# A minibinder interface on an MCBG-like protein

## The starting interface

The starting design was a 64-residue helical minibinder that lay with its first two helices against the target, an MCBG-like protein from Cytophagia. All structures and binding outcomes described here were predicted computationally, and none was measured.

Target sequence: MKITEDEIIKGQDLDKFLRQSMQFEYCTFKNCDFTQKNPSGITFLECTFVDCDLSGVELVDTGFKEVKFKSCKLMGLRFDQCSKFLLAMNFEDCKLDFSSFYQLNLQGAQVINCSCLQCDFVEAKFSEGSFKNTDLSEATFDRTHLEKVDFSDCQNLLLDPEKNFISGAIIDRDQLPGLLAKYNLIIR

Starting design: MLTRAENKFIRRAAKKLSSDSYSDEDIVEFLLNMADYFDKQGVPPEEQQEVMNEVFSILERRRR

A model of the two together, with the target as the first chain:
């Protein structure tokens, strides 16, 4: 199987490269539409995705090894189906709505300027990472490792601190009600 | 066969895991995930053993 290295892969060329390779190293995917593709089993090592759409694709044993997503549509993805070995992903300006990170170890991951509507973070590990300036509307956190996570400027944070591991997390003062939601307080 | 990039990344990960920031559970998870990956990629047994020995060597030097 061919290894594709150091390429800039533009949307019109995507099919050609996907037919040739199951392993991409140091590649940049620009303006690529994966929505009708199946990247299962493909390994992306130190790749960057810019202005790409991977919404709804199958990720069974897909390898994301130190991958960066910038300005991508990543809606409805089952990242929990990815290969776990050396899994590392960072997200900037992405739409991750309805995606699952169930039980993934993504310690240190950066999720910056993203939308995470109804994302599943149950039993995930993001310790020492960031959700800076990210909309967490209706995201689920249960037994989630969030130690020292930077939640600065995030929106709609709602989780039970007694059911999650949040020691050392950075929280804006106006996010505190979302940590006390279970008490149904009347806050003025 | 593991690529040159993959071998470099494995060594980097092992060095990171040998620090005090990572638990024994993190190390076990890494080793199990590595073994699963080698099996799925069809890495030859001799290469698997060589890489595993290198990883253990890195972990032992840091944890003595």
């Amino acid at each position: 199987m061919k290894i594709t290295e150091d390429e800039i892969i533009k949307g019109q060329d995507l099919d050609k490269f996907l037919r040739q390779s199951m392993q991409f190293e140091y590649c940049t995917f620009k303006n690529c539409d994966f929505t009708q593709k199946n990247p299962s089993g493909i390994t992306f090592l130190e790749c960057t995705f810019v202005d790409c759409d991977l919404s709804g694709v199958e990720l069974v044993d897909t390898g994301f090894k130190e991958v960066k997503f910038k300005s991508c549509k990543l809606m409805g993805l089952r990242f929990d189906q990815c290969s776990k070995f050396l899994l590392a992903m960072n997200f900037e300006d992405c739409k991750l709505d309805f995606s699952s990170f169930y039980q993934l170890n993504l310690q240190g991951a950066q999720v910056i300027n993203c939308s995470c509507l109804q994302c599943d973070f149950v039993e995930a590990k993001f310790s020492e990472g960031s959700f800076k300036n990210t909309d967490l509307s209706e995201a689920t956190f249960d037994r989630t490792h969030l130690e020292k996570v930077d939640f600065s400027d995030c929106q709609n944070l709602l989780l039970d601190p007694e059911k999650n591991f949040i020691s050392g997390a950075i929280i804006d003062r106006d996010q505190l009600p979302g940590l006390l939601a279970k008490y149904n307080l009347i806050i003025r | 066969m593991l690529t040159r990039a993959e071998n470099k990344f494995i060594r980097r990960a092992a060095k990171k895991l040998s620090s005090d920031s990572y638990s024994d559970e993190d190390i076990v998870e890494f080793l199990l995930n590595m073994a699963d990956y080698f099996d799925k990629q069809g890495v030859p047994p001799e290469e698997q053993q060589e890489v595993m020995n290198e990883v253990f060597s890195i972990l032992e030097r840091r944890r003595r």

Near the binder's N-terminus, T3 touched target I3 and hydrogen-bonded to target E25. Along helix 1, A5, E6, F9 and R12 met a mixed surface of target Q23, Y26, L45, E46, K65, E66 and L86. Binder I10, together with F30, N33, M34 and Y37 of helix 2, gathered around F85 in a target loop. Helix 2 also made polar contacts, from D26, E29 and K40 to target K125, N105 and D61, respectively.

In each trial, a script introduced a mutation into the best design so far, the incumbent, and the variant was compared with it.

## Helix 3 and the face over target F85 and L45

Trial 1 introduced E60A in helix 3, where the glutamate had no lasting contact with the target. Predicted binding was flat, and the starting design remained the incumbent. The alanine made no lasting contact either, suggesting that this position lay too far from the interface for its charge to matter.

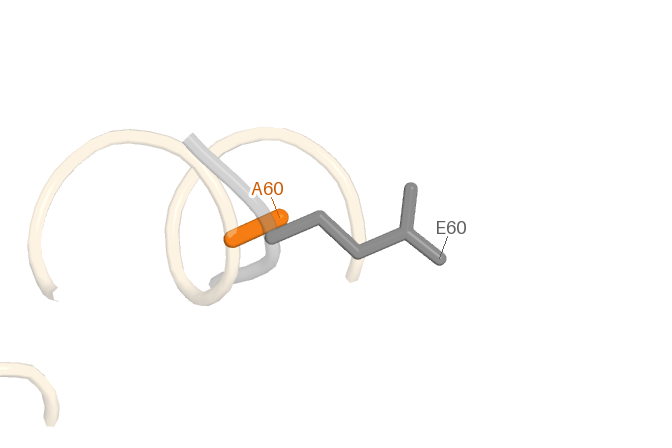
Binder mutation E60A, with the old side chain in gray and the new one in orange; target residues, blue in the close-ups, are too distant to appear here. In every panel, a dashed line is a polar contact in that particular model; only those that persist from model to model count as bonds in the text.

In trial 2, M34Q replaced a helix 2 methionine that rested against target F85. The variant was predicted to bind far worse and was discarded. It could not be placed reliably on the target, so its contacts were unknown. Glutamine is close to methionine in size, and the likely problem was the cost of burying a polar amide against a phenyl ring.

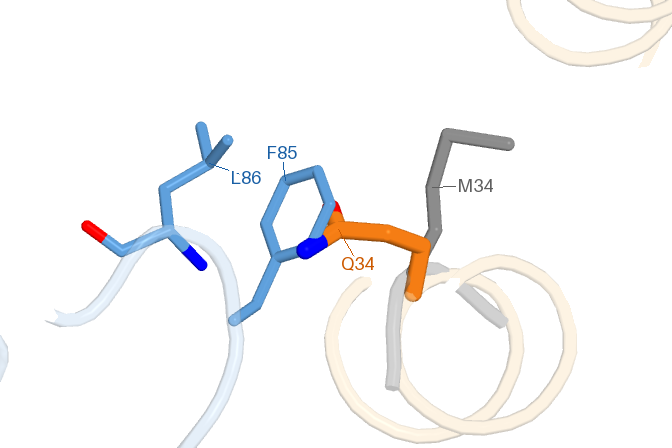
M34Q, overlaid on the incumbent's pose, beside target F85 and L86.

Trial 3 reversed a charge in helix 1 with E6K. The glutamate had hydrogen-bonded to target Q23, leaned on L45 and formed a salt bridge with K65. Modelled binding was worse than that of the incumbent, and the mutation was dropped. No dependable bound arrangement emerged, but a lysine here would plausibly be repelled by target K65.

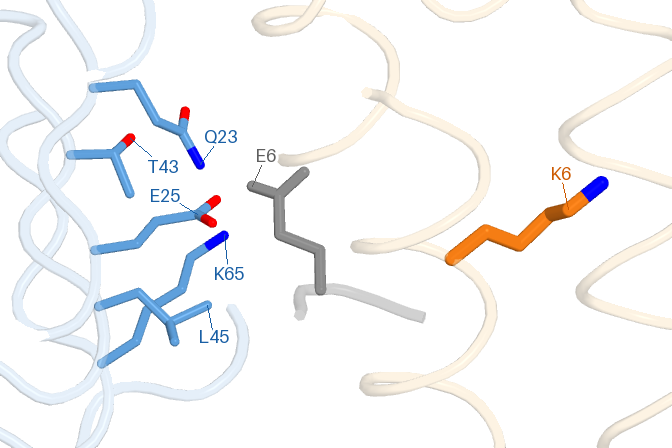
E6K, overlaid on the incumbent's pose, with target Q23, E25, T43, L45 and K65.

Trial 4 tested A5D at a helix 1 alanine that sat against target Y26 and L45. The prediction was a loss of binding, so alanine stayed. The variant's position on the target was uncertain. Aspartate probably suited this spot poorly because it brought a charge against hydrophobic side chains, close to the target's acidic E5 and E25.

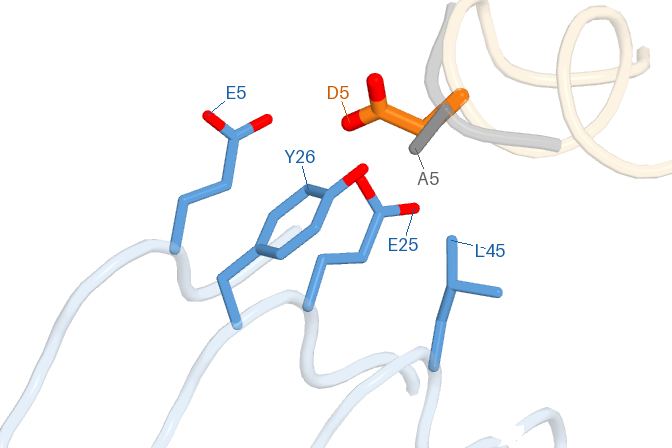
Binder A5D with target E5, E25, Y26 and L45.

In trial 5, I10F exchanged a helix 1 isoleucine that touched target F85 for an aromatic residue. Computed binding was sharply down, and the incumbent stood. There was no trustworthy complex to inspect, although a reasonable inference was that the larger, rigid ring did not fit the space beside target F85 and L86.

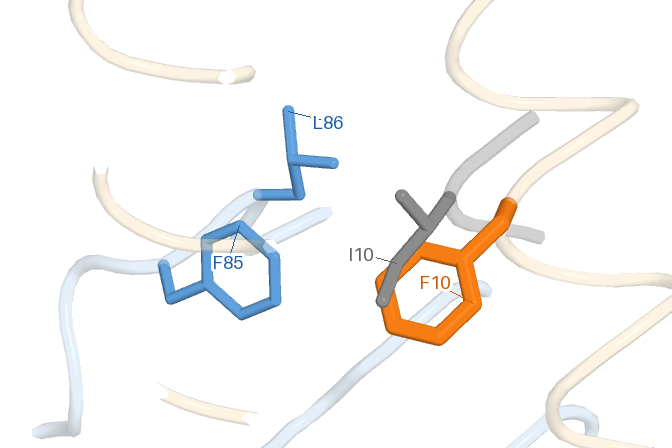
I10F beside target F85 and L86.

Trial 6 made Y37M in helix 2, where the tyrosine lay against target K65 and F85 and hydrogen-bonded to K65. The variant was expected to bind much worse and was set aside. Its binding geometry was unresolved. Methionine is hydrophobic but lacks both the flat ring and the hydroxyl, so it presumably could not serve these aromatic and charged neighbours at once.

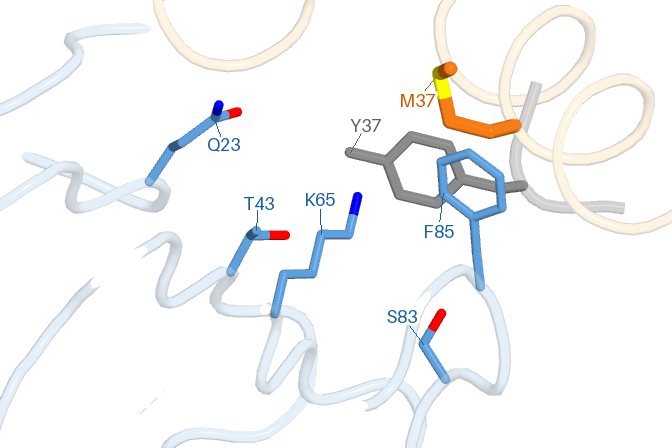
Y37M with target Q23, T43, K65, S83 and F85.

## Helix 1 along target K65, E66 and L86

Trial 7 introduced A13R at a helix 1 alanine that only grazed target L86. Predicted binding was better than that of the starting design, and the variant became the incumbent. The arginine formed a salt bridge with target E66, lay along L86 and hydrogen-bonded to its backbone. Elsewhere, binder F9 traded contact with target K65 for E46, and binder N33 lost touch with target F85. The gain probably came from arginine's reach, which let it engage a carboxylate, a backbone group and a hydrophobic side chain together.

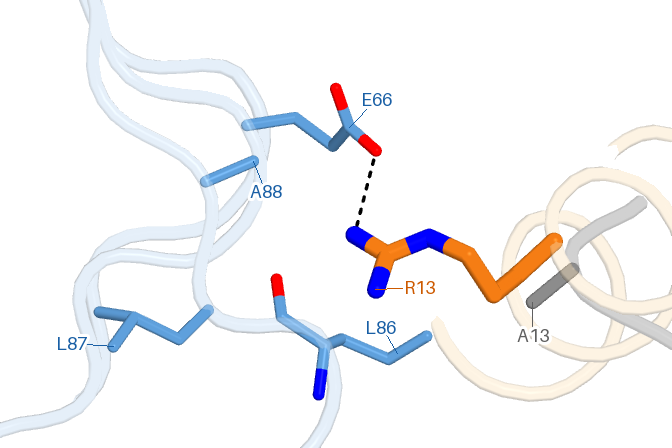
A13R with target E66, L86, L87 and A88.

Trial 8 applied I10V to the A13R design, shortening the isoleucine that contacted target F85. The computed result was a gain in binding, and the mutation was carried forward. Valine kept the F85 contact and also met target L86, while binder Y37 no longer lay against target K65. Taken with I10F, this suggested a tight space in which a smaller hydrophobic residue let the target loop settle more comfortably.

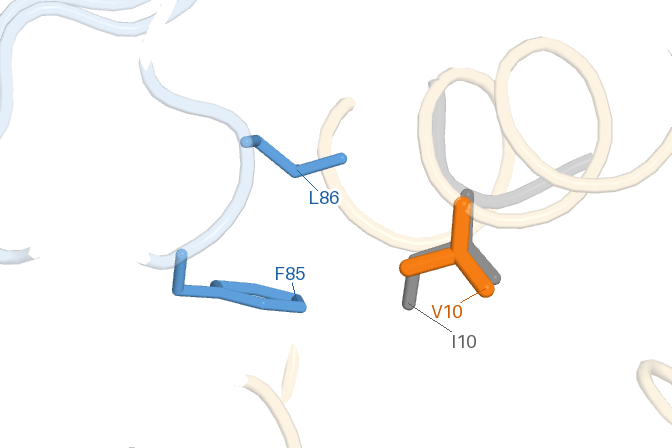
I10V beside target F85 and L86.

In trial 9, F9L altered the adjacent phenylalanine, which in the incumbent touched target Y26, L45, E46, E66 and L86. Modelled binding was up, making A13R/I10V/F9L the incumbent. Leucine retained target L45, E66 and L86, gave up Y26 and E46, and picked up K65. Binder A5 now reached target E25, and binder R12 regained the salt bridge with target E46 seen in the starting design. The less bulky side chain may have allowed helix 1 as a whole to seat better.

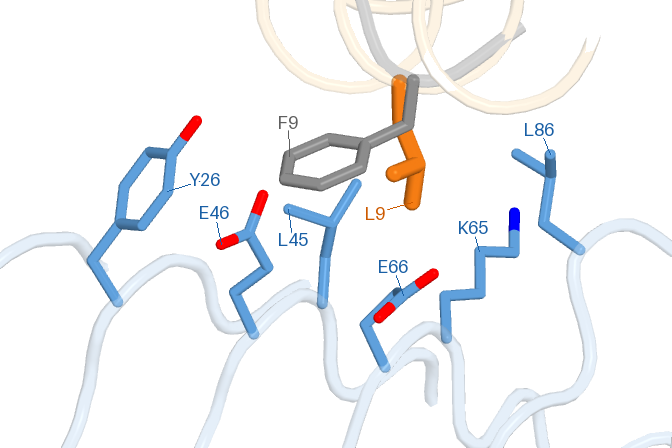
F9L among target Y26, L45, E46, K65, E66 and L86.

Trial 10 tested R12K at the helix 1 arginine that paired with target E46. The variant was predicted to bind about equally well, and arginine was retained. Lysine made no persistent target contact, and binder A5 lost its contact with target E25. The salt bridge therefore seemed to contribute little, as is common for ion pairs exposed to water.

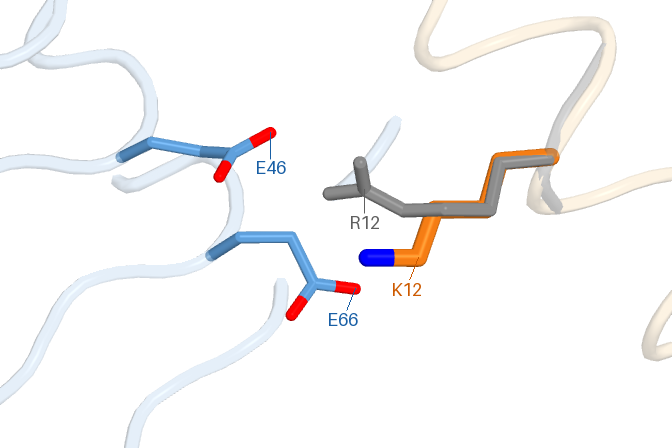
R12K with target E46 and E66.

Trial 11 made E6M, replacing the glutamate that engaged target Q23, L45 and K65. Computed binding was on par with that of the incumbent, which stayed in place. Methionine lacked the hydrogen bond and salt bridge but rested on target L45 and K65. Binder F30 and N33 gained contact with target F85, while binder T3, V10 and E29 lost their packing against target I3, L86 and N105, respectively. Nonpolar contact apparently made up for the polar bonds, which suggested that E6K had suffered more from adding a positive charge than from removing a negative one.

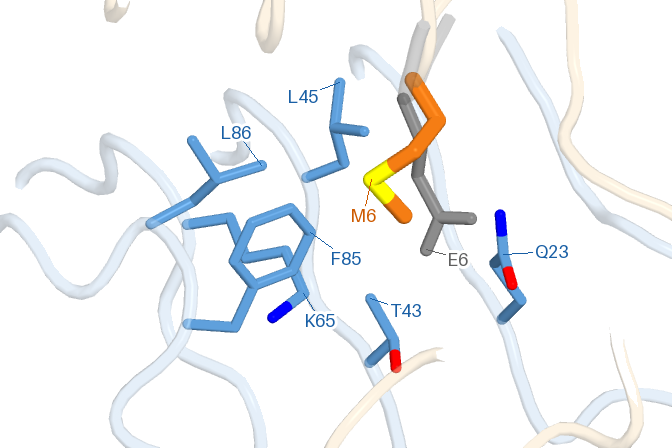
E6M with target Q23, T43, L45, K65, F85 and L86.

## Helix 2 and the loop before it

In trial 12, D26Y replaced a helix 2 aspartate that formed a salt bridge with target K125. The prediction was a loss of binding, and aspartate was kept. The tyrosine lay against target N105, Q107 and K125 and hydrogen-bonded to Q107. New salt bridges also joined binder R12 to target E66 and binder E29 to target K125. These added contacts did not explain the result; possibly a small acid suited this polar patch better than a bulky ring.

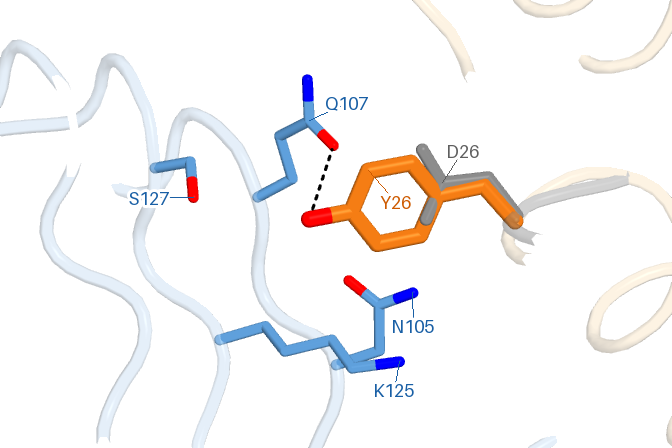
Binder D26Y with target N105, Q107, K125 and S127.

Trial 13 introduced F30L in helix 2, where the incumbent's phenylalanine only brushed target L86. Predicted binding was down, and the mutation was not adopted. Leucine made glancing contact with target F85 and L86, and the hydrogen bond from the backbone of binder S21 to target Q107 disappeared. The ring may have acted indirectly, supporting the binder's own fold and the loop between its first two helices.

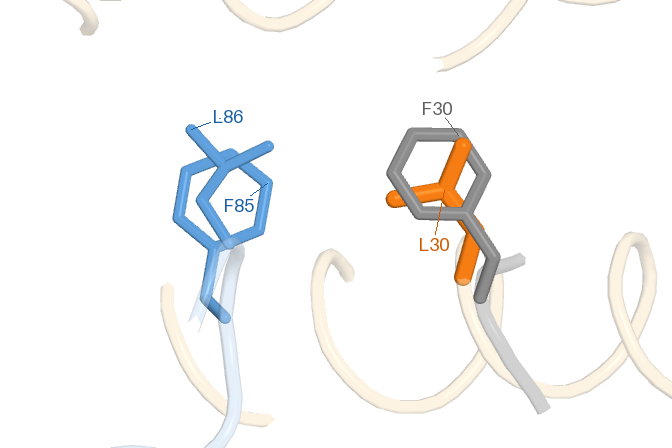
F30L beside target F85 and L86.

Trial 14 tested Y22Q in that loop, where the tyrosine leaned on target Q107. The variant was expected to bind about as well as the incumbent and did not replace it. Glutamine scarcely reached Q107, and the backbone hydrogen bond from binder S21 was again lost. Neither contact appeared essential, so losing that bond was unlikely to account for F30L on its own.

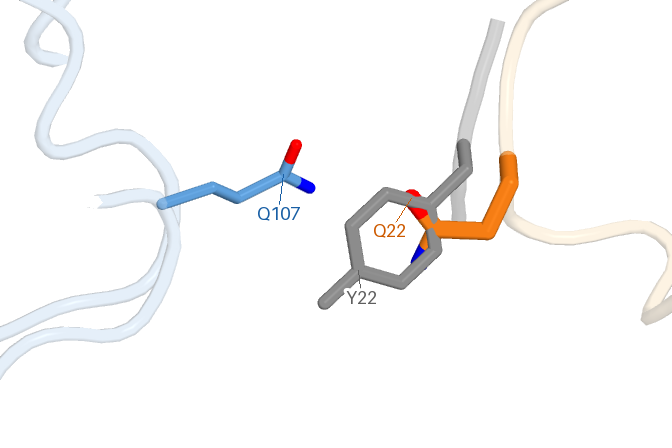
Y22Q beside target Q107.

In trial 15, E29P changed a helix 2 glutamate that touched and hydrogen-bonded to target N105. Modelled binding was worse than that of the incumbent, so glutamate remained. Proline had no stable target contact, and binder S21 and Y22 both lost their contacts with target Q107. Because proline cannot donate a backbone hydrogen bond, it may have distorted the helix and shifted the neighbouring loop, besides giving up N105.

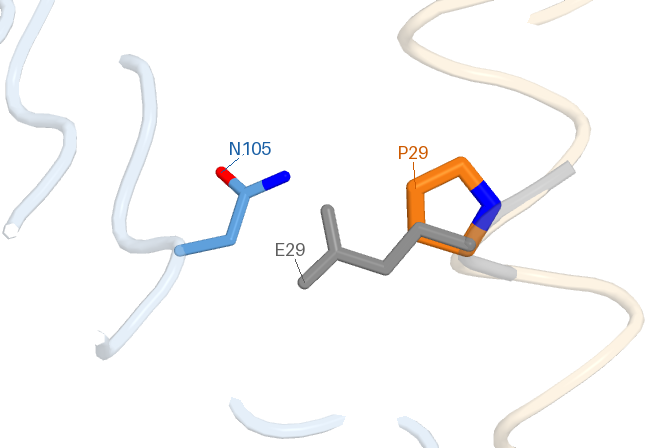
E29P beside target N105.

## The whole interface

The best design overall was F9L/I10V/A13R, with every retained mutation in helix 1. It was predicted to bind far better than the starting design, and its interface was modelled with confidence.

Final design: MLTRAENKLVRRRAKKLSSDSYSDEDIVEFLLNMADYFDKQGVPPEEQQEVMNEVFSILERRRR

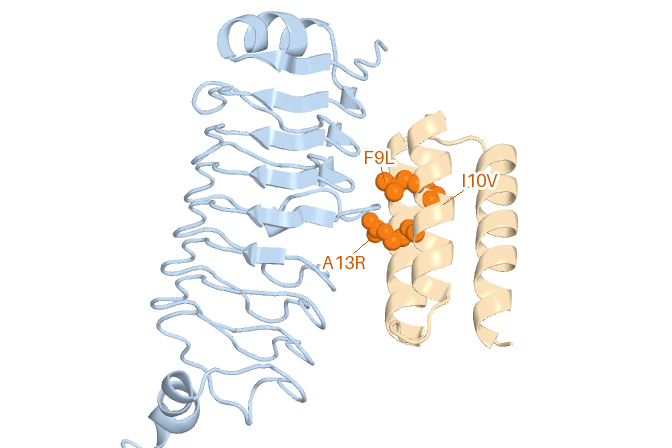
The final complex, with the target in pale blue, the binder in pale orange and the side chains that differ from the start as orange spheres.

The predictions favored a closely fitted hydrophobic surface around target F85 and L86, built from binder L9, V10, M34 and Y37. Leucine was preferred to phenylalanine at binder position 9, and valine to larger residues at 10. At the edge of this patch, they favored arginine at 13 to reach target E66 and the L86 backbone. They also supported keeping the binder's small A5, its aromatic F30 and its acidic D26 opposite target K125. Binder position 6 accepted glutamate or methionine, and positions 12, 22 and 60 tolerated the substitutions tried.

The changes most strongly disfavored all bordered target F85: a bulky ring at binder position 10, a polar amide at 34 and methionine in place of tyrosine at 37. The predictions also argued against an acid at 5, a positive charge at 6, tyrosine at 26, leucine at 30 and proline at 29 within helix 2.